The target was an RNase H type-1 domain-containing protein from Brassiceae, possibly a single domain of it.

Target sequence: MYTDAAWNASIGCAGLGWIIDDTTSSSSSYSATAIFVKSPLFAETLAMRRAMTSAIDKGITSLLILSDSQILIKLLNTRGRKLEIAGLLNDIYLLSNAFNAIQFKFIPTEYNDRADSVAKQALYIMS

Starting minibinder sequence: NKLREEILRLARTQSPTKQKFLEAFLEEYENSSDKQAVIEKHADYLIKHPSLFKKLGKIFLSN

Predicted complex (target, then binder):
Amino acid sequence: MYTDAAWNASIGCAGLGWIIDDTTSSSSSYSATAIFVKSPLFAETLAMRRAMTSAIDKGITSLLILSDSQILIKLLNTRGRKLEIAGLLNDIYLLSNAFNAIQFKFIPTEYNDRADSVAKQALYIMS
Amino acid sequence: NKLREEILRLARTQSPTKQKFLEAFLEEYENSSDKQAVIEKHADYLIKHPSLFKKLGKIFLSN
């Protein structure tokens, strides 16, 4: 699963995108929007939480989540804290219990184009 | 708290309909375990009222 967010600082809006690839080479894309978003890190963390609830609702029990946010991936893998996103981090930690297996891995931005495009389109449509 | 005071101050400057909206929104927001979900529940209304959206947004983005 790939996640990304697009953030507009001037209006505090974000587009959220995530891509679900299954083992049969089938791929699905999803999007959402958010308002009153304070930072790009907040937007990325919202996208991750939405992707996880989406996966749970689809009955996925074994999940690899890929993000190009190095800060977020480091926080998740070290059970770190950051005041800016503390509530969202706590939610993600709680949601992780719904999976038999879950991994958070960093990928370079150039490998995340599909999720980025979905997030940017969602942000464009809401404006 | 500071967020509550700023929202109530904003509400006093609004039409009766928008004042009722802000007061109900604030109660729902304060009682929720998922505060962002409350914001998103009301996003369509806020987007359709650009002046209110902008003023409320400044309060949230500054807190």

All structures and binding outcomes described here were computed, not measured.

## Trial 1

Mutating the binder from Q to H at position 36, L to M at 46 and L to I at 56 made predicted affinity far lower. Binder Q36 had hydrogen-bonded to the backbone of target I35 and rested on target L46, while both binder leucines had touched target F36. The variant could not be placed reliably, so polar and hydrophobic losses could not be separated.

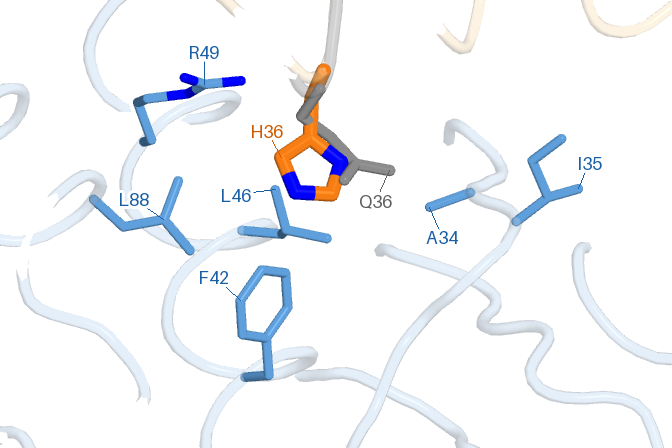
Q to H at position 36 near target I35, F42 and L46, with the old side chain gray, the new one orange and target residues blue. Here and below, any dashes link polar atoms that lie close in one sampled model; the description keeps to bonds found in a majority of the models.

## Trial 2

The combination of L to V at position 46, I to V at 47 and L to F at 56 underperformed severely in silico. Both leucines had lain against target F36, whereas I47 only grazed target M126. No dependable binding geometry emerged. Shorter valines and a bulkier ring may have spoiled the fit around F36.

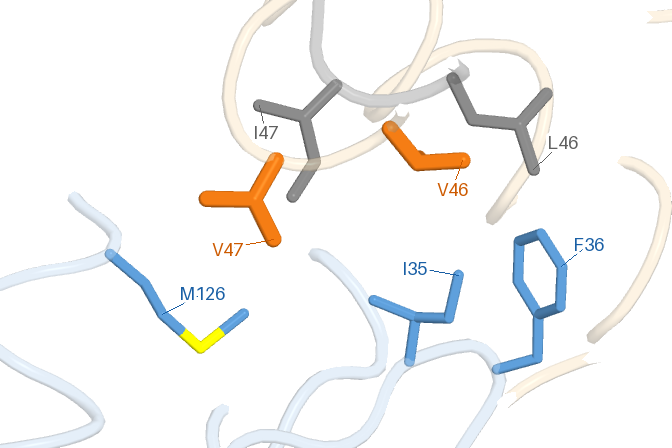
L to V at position 46 and I to V at 47, with target I35, F36 and M126.

## Trial 3

Changing D to Q at position 34 and F to E at 60 was computed to be highly unfavorable, and left the binder's placement uncertain. D34, in a binder loop, had formed a salt bridge with target R49, though it also lay near the like-charged target D91. Glutamine removed that charge, while glutamate replaced a helix 4 ring that had covered target F36. Either loss could have been costly.

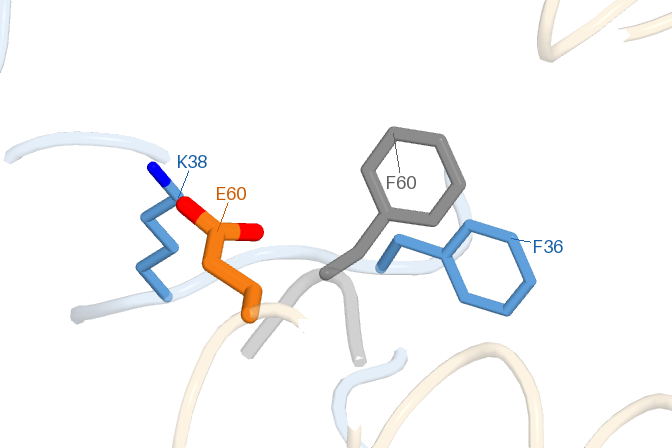
F to E at position 60, overlaid on the earlier design's pose, with target F36 and K38.

## Trial 4

Three helix 4 mutations, F to V at position 53, L to R at 56 and L to Q at 61, were expected to reduce affinity sharply. All three original side chains had met target F36, with F53 also reaching target I35, and L61 target G12 and K38. The model found no convincing complex, plausibly because this hydrophobic face had lost bulk and become more polar.

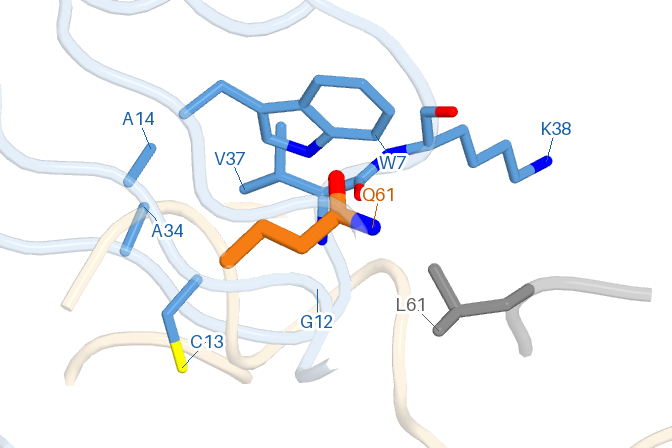
L to Q at position 61, superimposed on the earlier pose, with target W7, G12, V37 and K38.

## Trial 5

With E to H at position 40 and F to W at 60, predicted affinity was much lower. Binder E40 had touched target A34 and hydrogen-bonded to the backbone of target I35, and F60 had contacted target F36. The new arrangement was unresolved. Histidine may have missed the backbone bond, or tryptophan may have been too large.

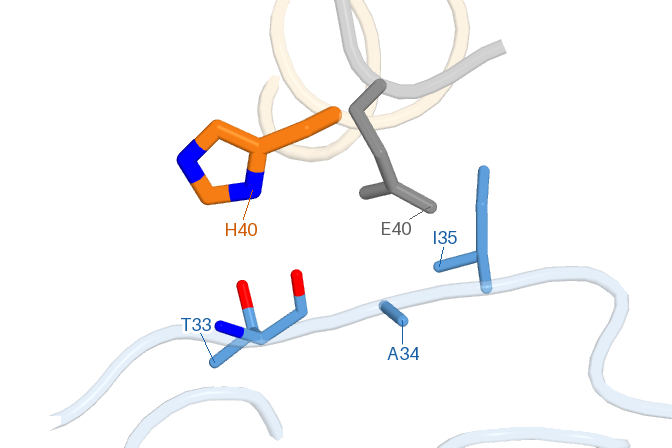
E to H at position 40 beside target T33, A34 and I35.

## Trial 6

The pair F to L at position 53 and L to F at 56 underperformed in silico. In effect, it moved an aromatic ring one turn along helix 4, where the original residues had covered target I35 and F36. The variant lacked a reliable pose, suggesting that shape mattered here as well as hydrophobicity.

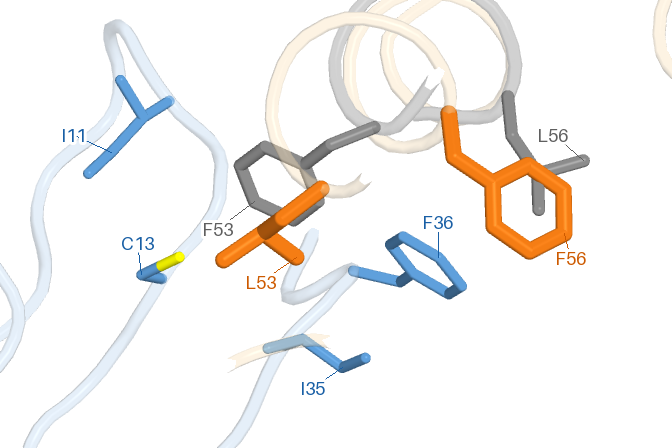
F to L at position 53 and L to F at 56, with target C13, I35 and F36.

## Trial 7

Mutating E to D at position 40, A to E at 43 and L to M at 61 was computed to be favorable. The shorter D40 lost the bond to the target I35 backbone and scarcely reached target A34. However, E43 kept alanine's contact with I35 while also touching and hydrogen-bonding to target T33. The flexible M61 added target V37 to leucine's contacts with G12, F36 and K38. These gains may have outweighed the loss, and all three mutations entered the baseline.

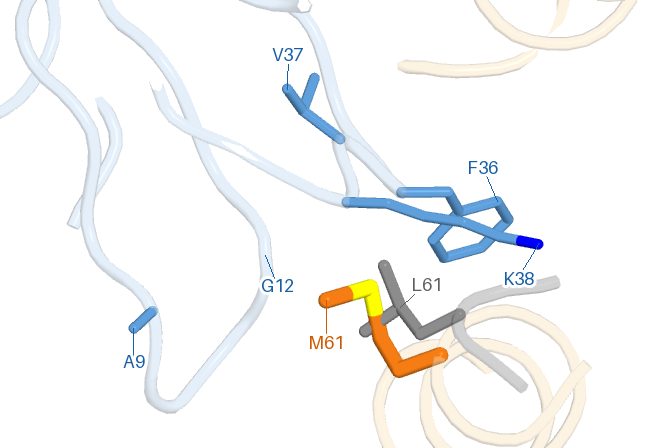
L to M at position 61 among target A9, G12, F36, V37 and K38.

## Trial 8

A variant with D to H at position 34, Q to F at 36 and L to F at 56 fell far below the new baseline in predicted affinity. It gave up the acid paired with target R49 and the amide bonded to the target I35 backbone, and enlarged a side chain beside target F36. Any of these might explain why it had no well-defined position on the target.

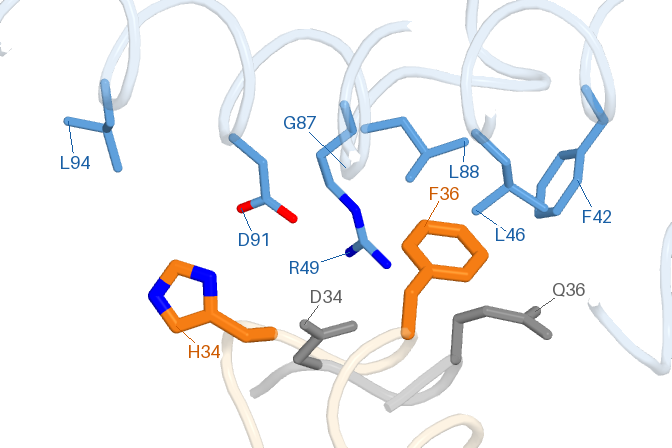
Q to F at position 36 and D to H at 34, with target F42, L46, R49 and D91.

## Trial 9

Changing E to A at position 43 and L to M at 56 left predicted affinity about the same. A43 still touched target I35 but lost target T33, and M56 took over leucine's contact with target F36. Binder L46 slipped off I35, while D40 gained contact with target A34 and a bond to the I35 backbone, perhaps in compensation. Neither mutation was kept.

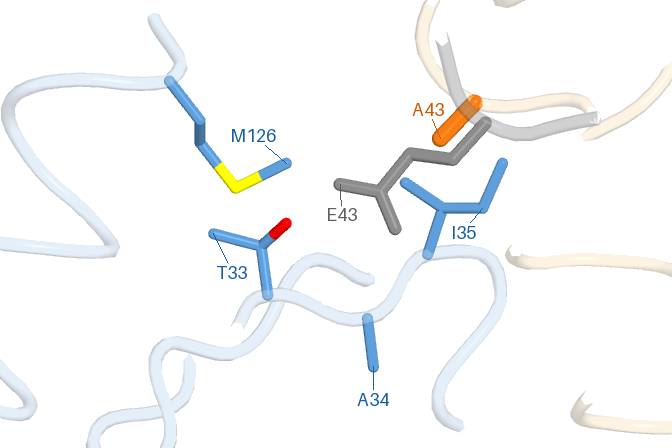
E to A at position 43 near target T33, A34 and I35.

## Trial 10

Together, Q to N at position 36, D to Y at 40 and L to E at 56 were expected to reduce affinity greatly, and gave no trustworthy complex. Asparagine may have been too short for glutamine's bond to the target I35 backbone. Tyrosine added bulk where aspartate had brushed target A34, and glutamate put a charge where leucine had met target F36.

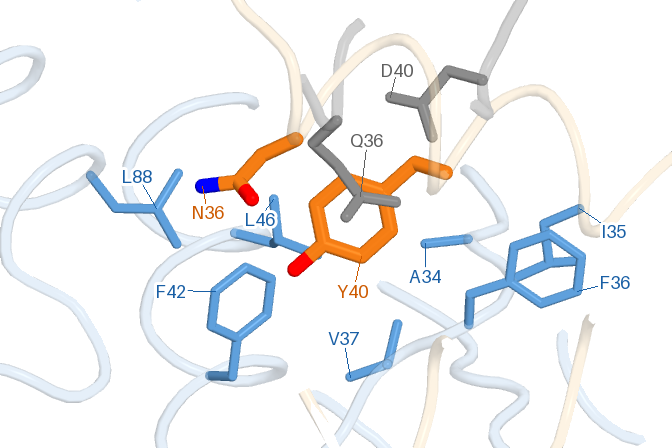
Q to N at position 36 and D to Y at 40, laid over the earlier pose, with target A34, I35 and F42.

## Trial 11

The mutations K to R at position 2, E to A at 43 and F to L at 53 were computed to be strongly unfavorable. K2, in helix 1, had no stable target contact, but E43 had bonded to target T33 and F53 had spanned target C13, I35 and F36. The binding mode became uncertain. Shrinking two neighbors of I35 at once may have left too little support.

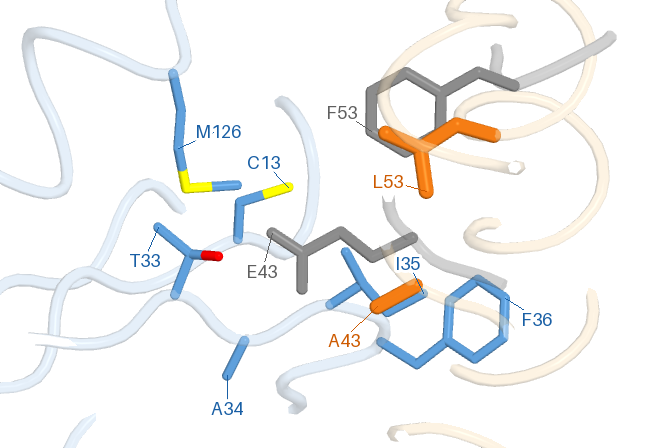
F to L at position 53 and E to A at 43, with target C13, T33, I35 and F36.

## Trial 12

Predicted affinity was lower with Q to E at position 36 and F to L at 53. E36 lost the bond to the target I35 backbone, which a charged carboxylate cannot make as a donor, and moved from target L46 to L88. L53 kept target I35 and F36 but not C13. The salt bridge from binder D34 to target R49 also disappeared, as did M61's contacts with target F36 and V37, suggesting a wider shift.

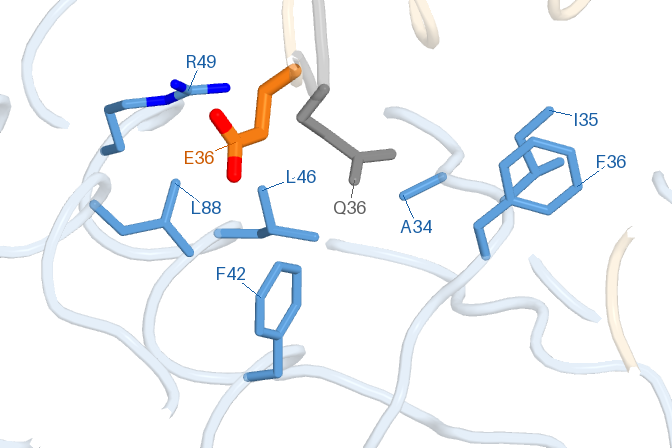
Q to E at position 36 with target I35, L46, R49 and L88.

## Trial 13

Combining D to E at position 40, F to L at 53 and L to M at 56 outperformed the baseline in silico by a wide margin. The longer E40 formed a salt bridge with target R49, while D34 lost its own. L53 stayed on target I35 and F36 without reaching C13, and M56 stayed on F36. Binder M61 exchanged target F36 for A9, and Q36 lost its backbone bond.

L53 had appeared in three losing variants, so its effect seemed to depend on its partners, perhaps the new salt bridge or the pliable methionine. All three mutations were carried forward.

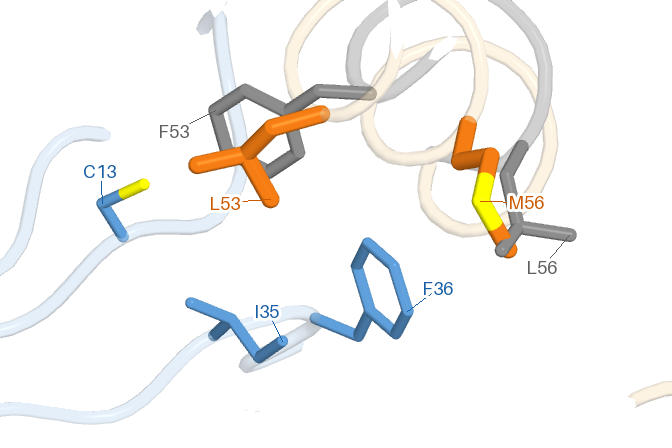
F to L at position 53 and L to M at 56, with target C13, I35 and F36.

## Trial 14

Mutating E to K at position 40, L to I at 53 and M to I at 56 made predicted affinity far lower, with no settled pose. Lysine replaced the acidic partner of target R49 with a like charge. The isoleucines, branched close to the backbone, may also have fitted target I35 and F36 less well than the residues they replaced.

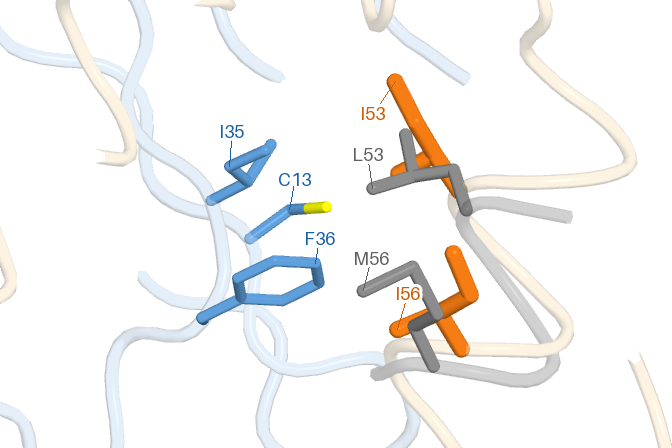
L to I at position 53 and M to I at 56, with target C13, I35 and F36.

## Trial 15

The changes L to A at position 53 and F to I at 60 underperformed badly in silico. Both shrank side chains that had lain on target F36, and L53 had covered target I35 too. The binder could no longer be positioned with confidence, possibly because too little hydrophobic surface remained.

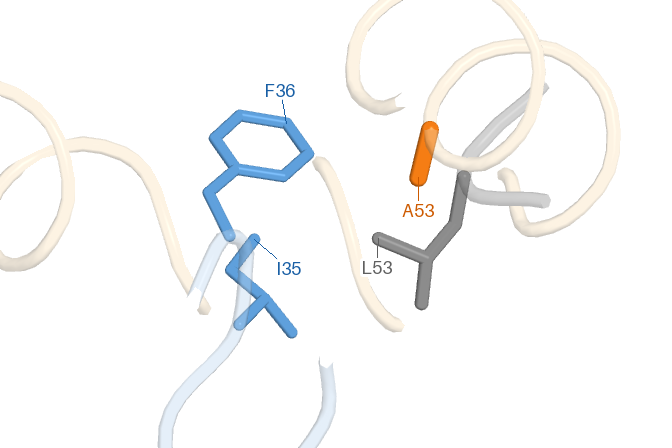
L to A at position 53 beside target I35 and F36.

## Trial 16

Changing K to R at position 2 and F to I at 21 was expected to enhance affinity. Neither site, in helices 1 and 2 respectively, touched the target consistently before or after, so direct contacts did not explain the result. Elsewhere, binder F25 reached target F36, binder K54 and K58 met target I11, and binder D34 was no longer close to target D91. The helices may have settled differently. Both mutations joined the baseline.

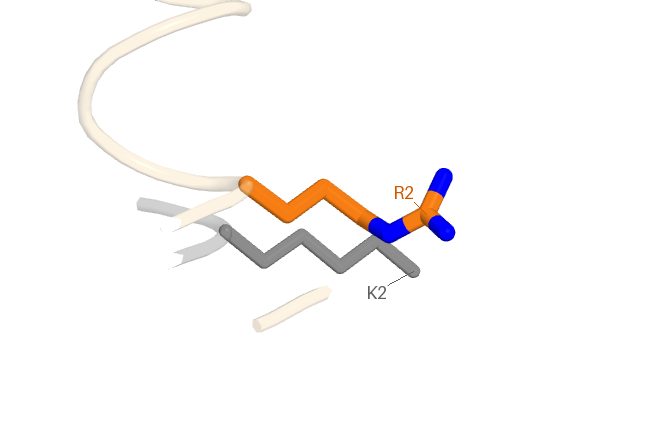
K to R at position 2, with no target residue near enough to draw.

## Trial 17

A variant with A to E at position 24, E to I at 43 and G to L at 57 was computed to be very unfavorable, and its placement was unclear. A24 had made no lasting target contact. Isoleucine could not reproduce E43's hydrogen bond to target T33, although alanine had once been tolerated there. Leucine may have crowded the spot where G57 skimmed target I11 and F36.

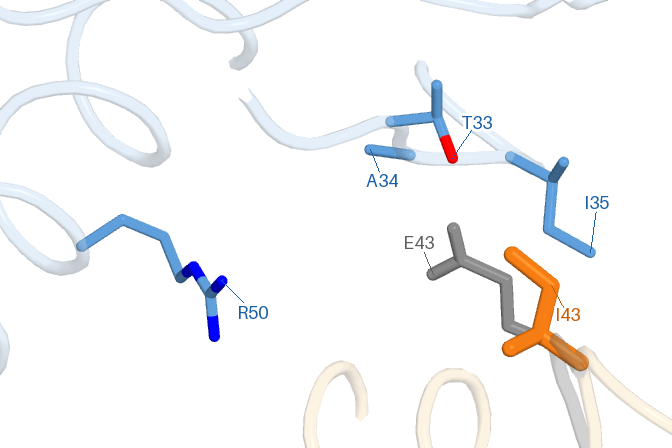
E to I at position 43 with target T33, A34, I35 and R50.

## Trial 18

With I to K at position 47 and K to R at 48, predicted affinity was essentially unchanged. K47 retained target M126, touched target T33 and I35, and hydrogen-bonded to T33's side chain and backbone, while position 48 remained without a steady contact. Binder E43 traded its T33 bond for one to the I35 backbone, and M61 reached target I11. The added contacts brought no clear benefit, and the baseline stood.

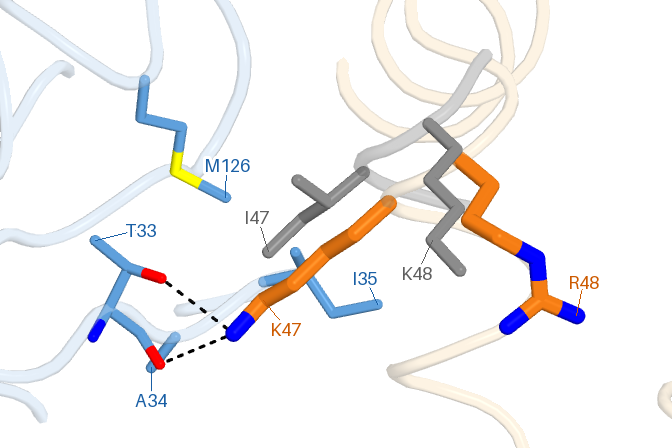
I to K at position 47 and K to R at 48, with target T33, I35 and M126.

## What the predictions favored

The best design came from trial 16. It had a confidently modelled interface and far higher predicted affinity than the start, from which it differed at R2, I21, E43, L53, M56 and M61.

Final sequence: NRLREEILRLARTQSPTKQKILEAFLEEYENSSDKQAVIEKHEDYLIKHPSLLKKMGKIFMSN

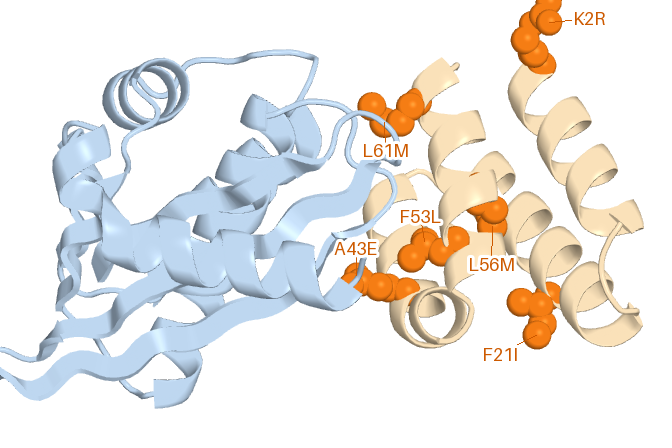
The final complex, with the target pale blue, the binder pale orange and side chains that differ from the start as orange spheres.

Every trial combined mutations, so individual preferences remained inferences. Above all, the predictions favored hydrophobic cover for target I35 and F36, supplied by binder F25, I39, L46, L53, M56 and F60. They favored F or, with suitable partners, L at position 53, L or M at 56, and F at 60. Binder M61 extended this surface to target W7, A9, G12 and K38, while K54 and K58 lay against target I11 and the N63 backbone bonded to target K38.

On helix 3, the predictions favored Q36 against target F42 and L46, an acid at 40 able to reach target R49, and E43 bonded to target T33, although alanine could serve at 43. Position 47, beside target M126, accepted I or K.

The changes to avoid were those seen only in variants with lower predicted affinity: replacing binder Q36 or F60, placing a ring or positive charge at 40, putting A, V or I at 53, introducing I, F or a charge at 56, and enlarging G57 to leucine.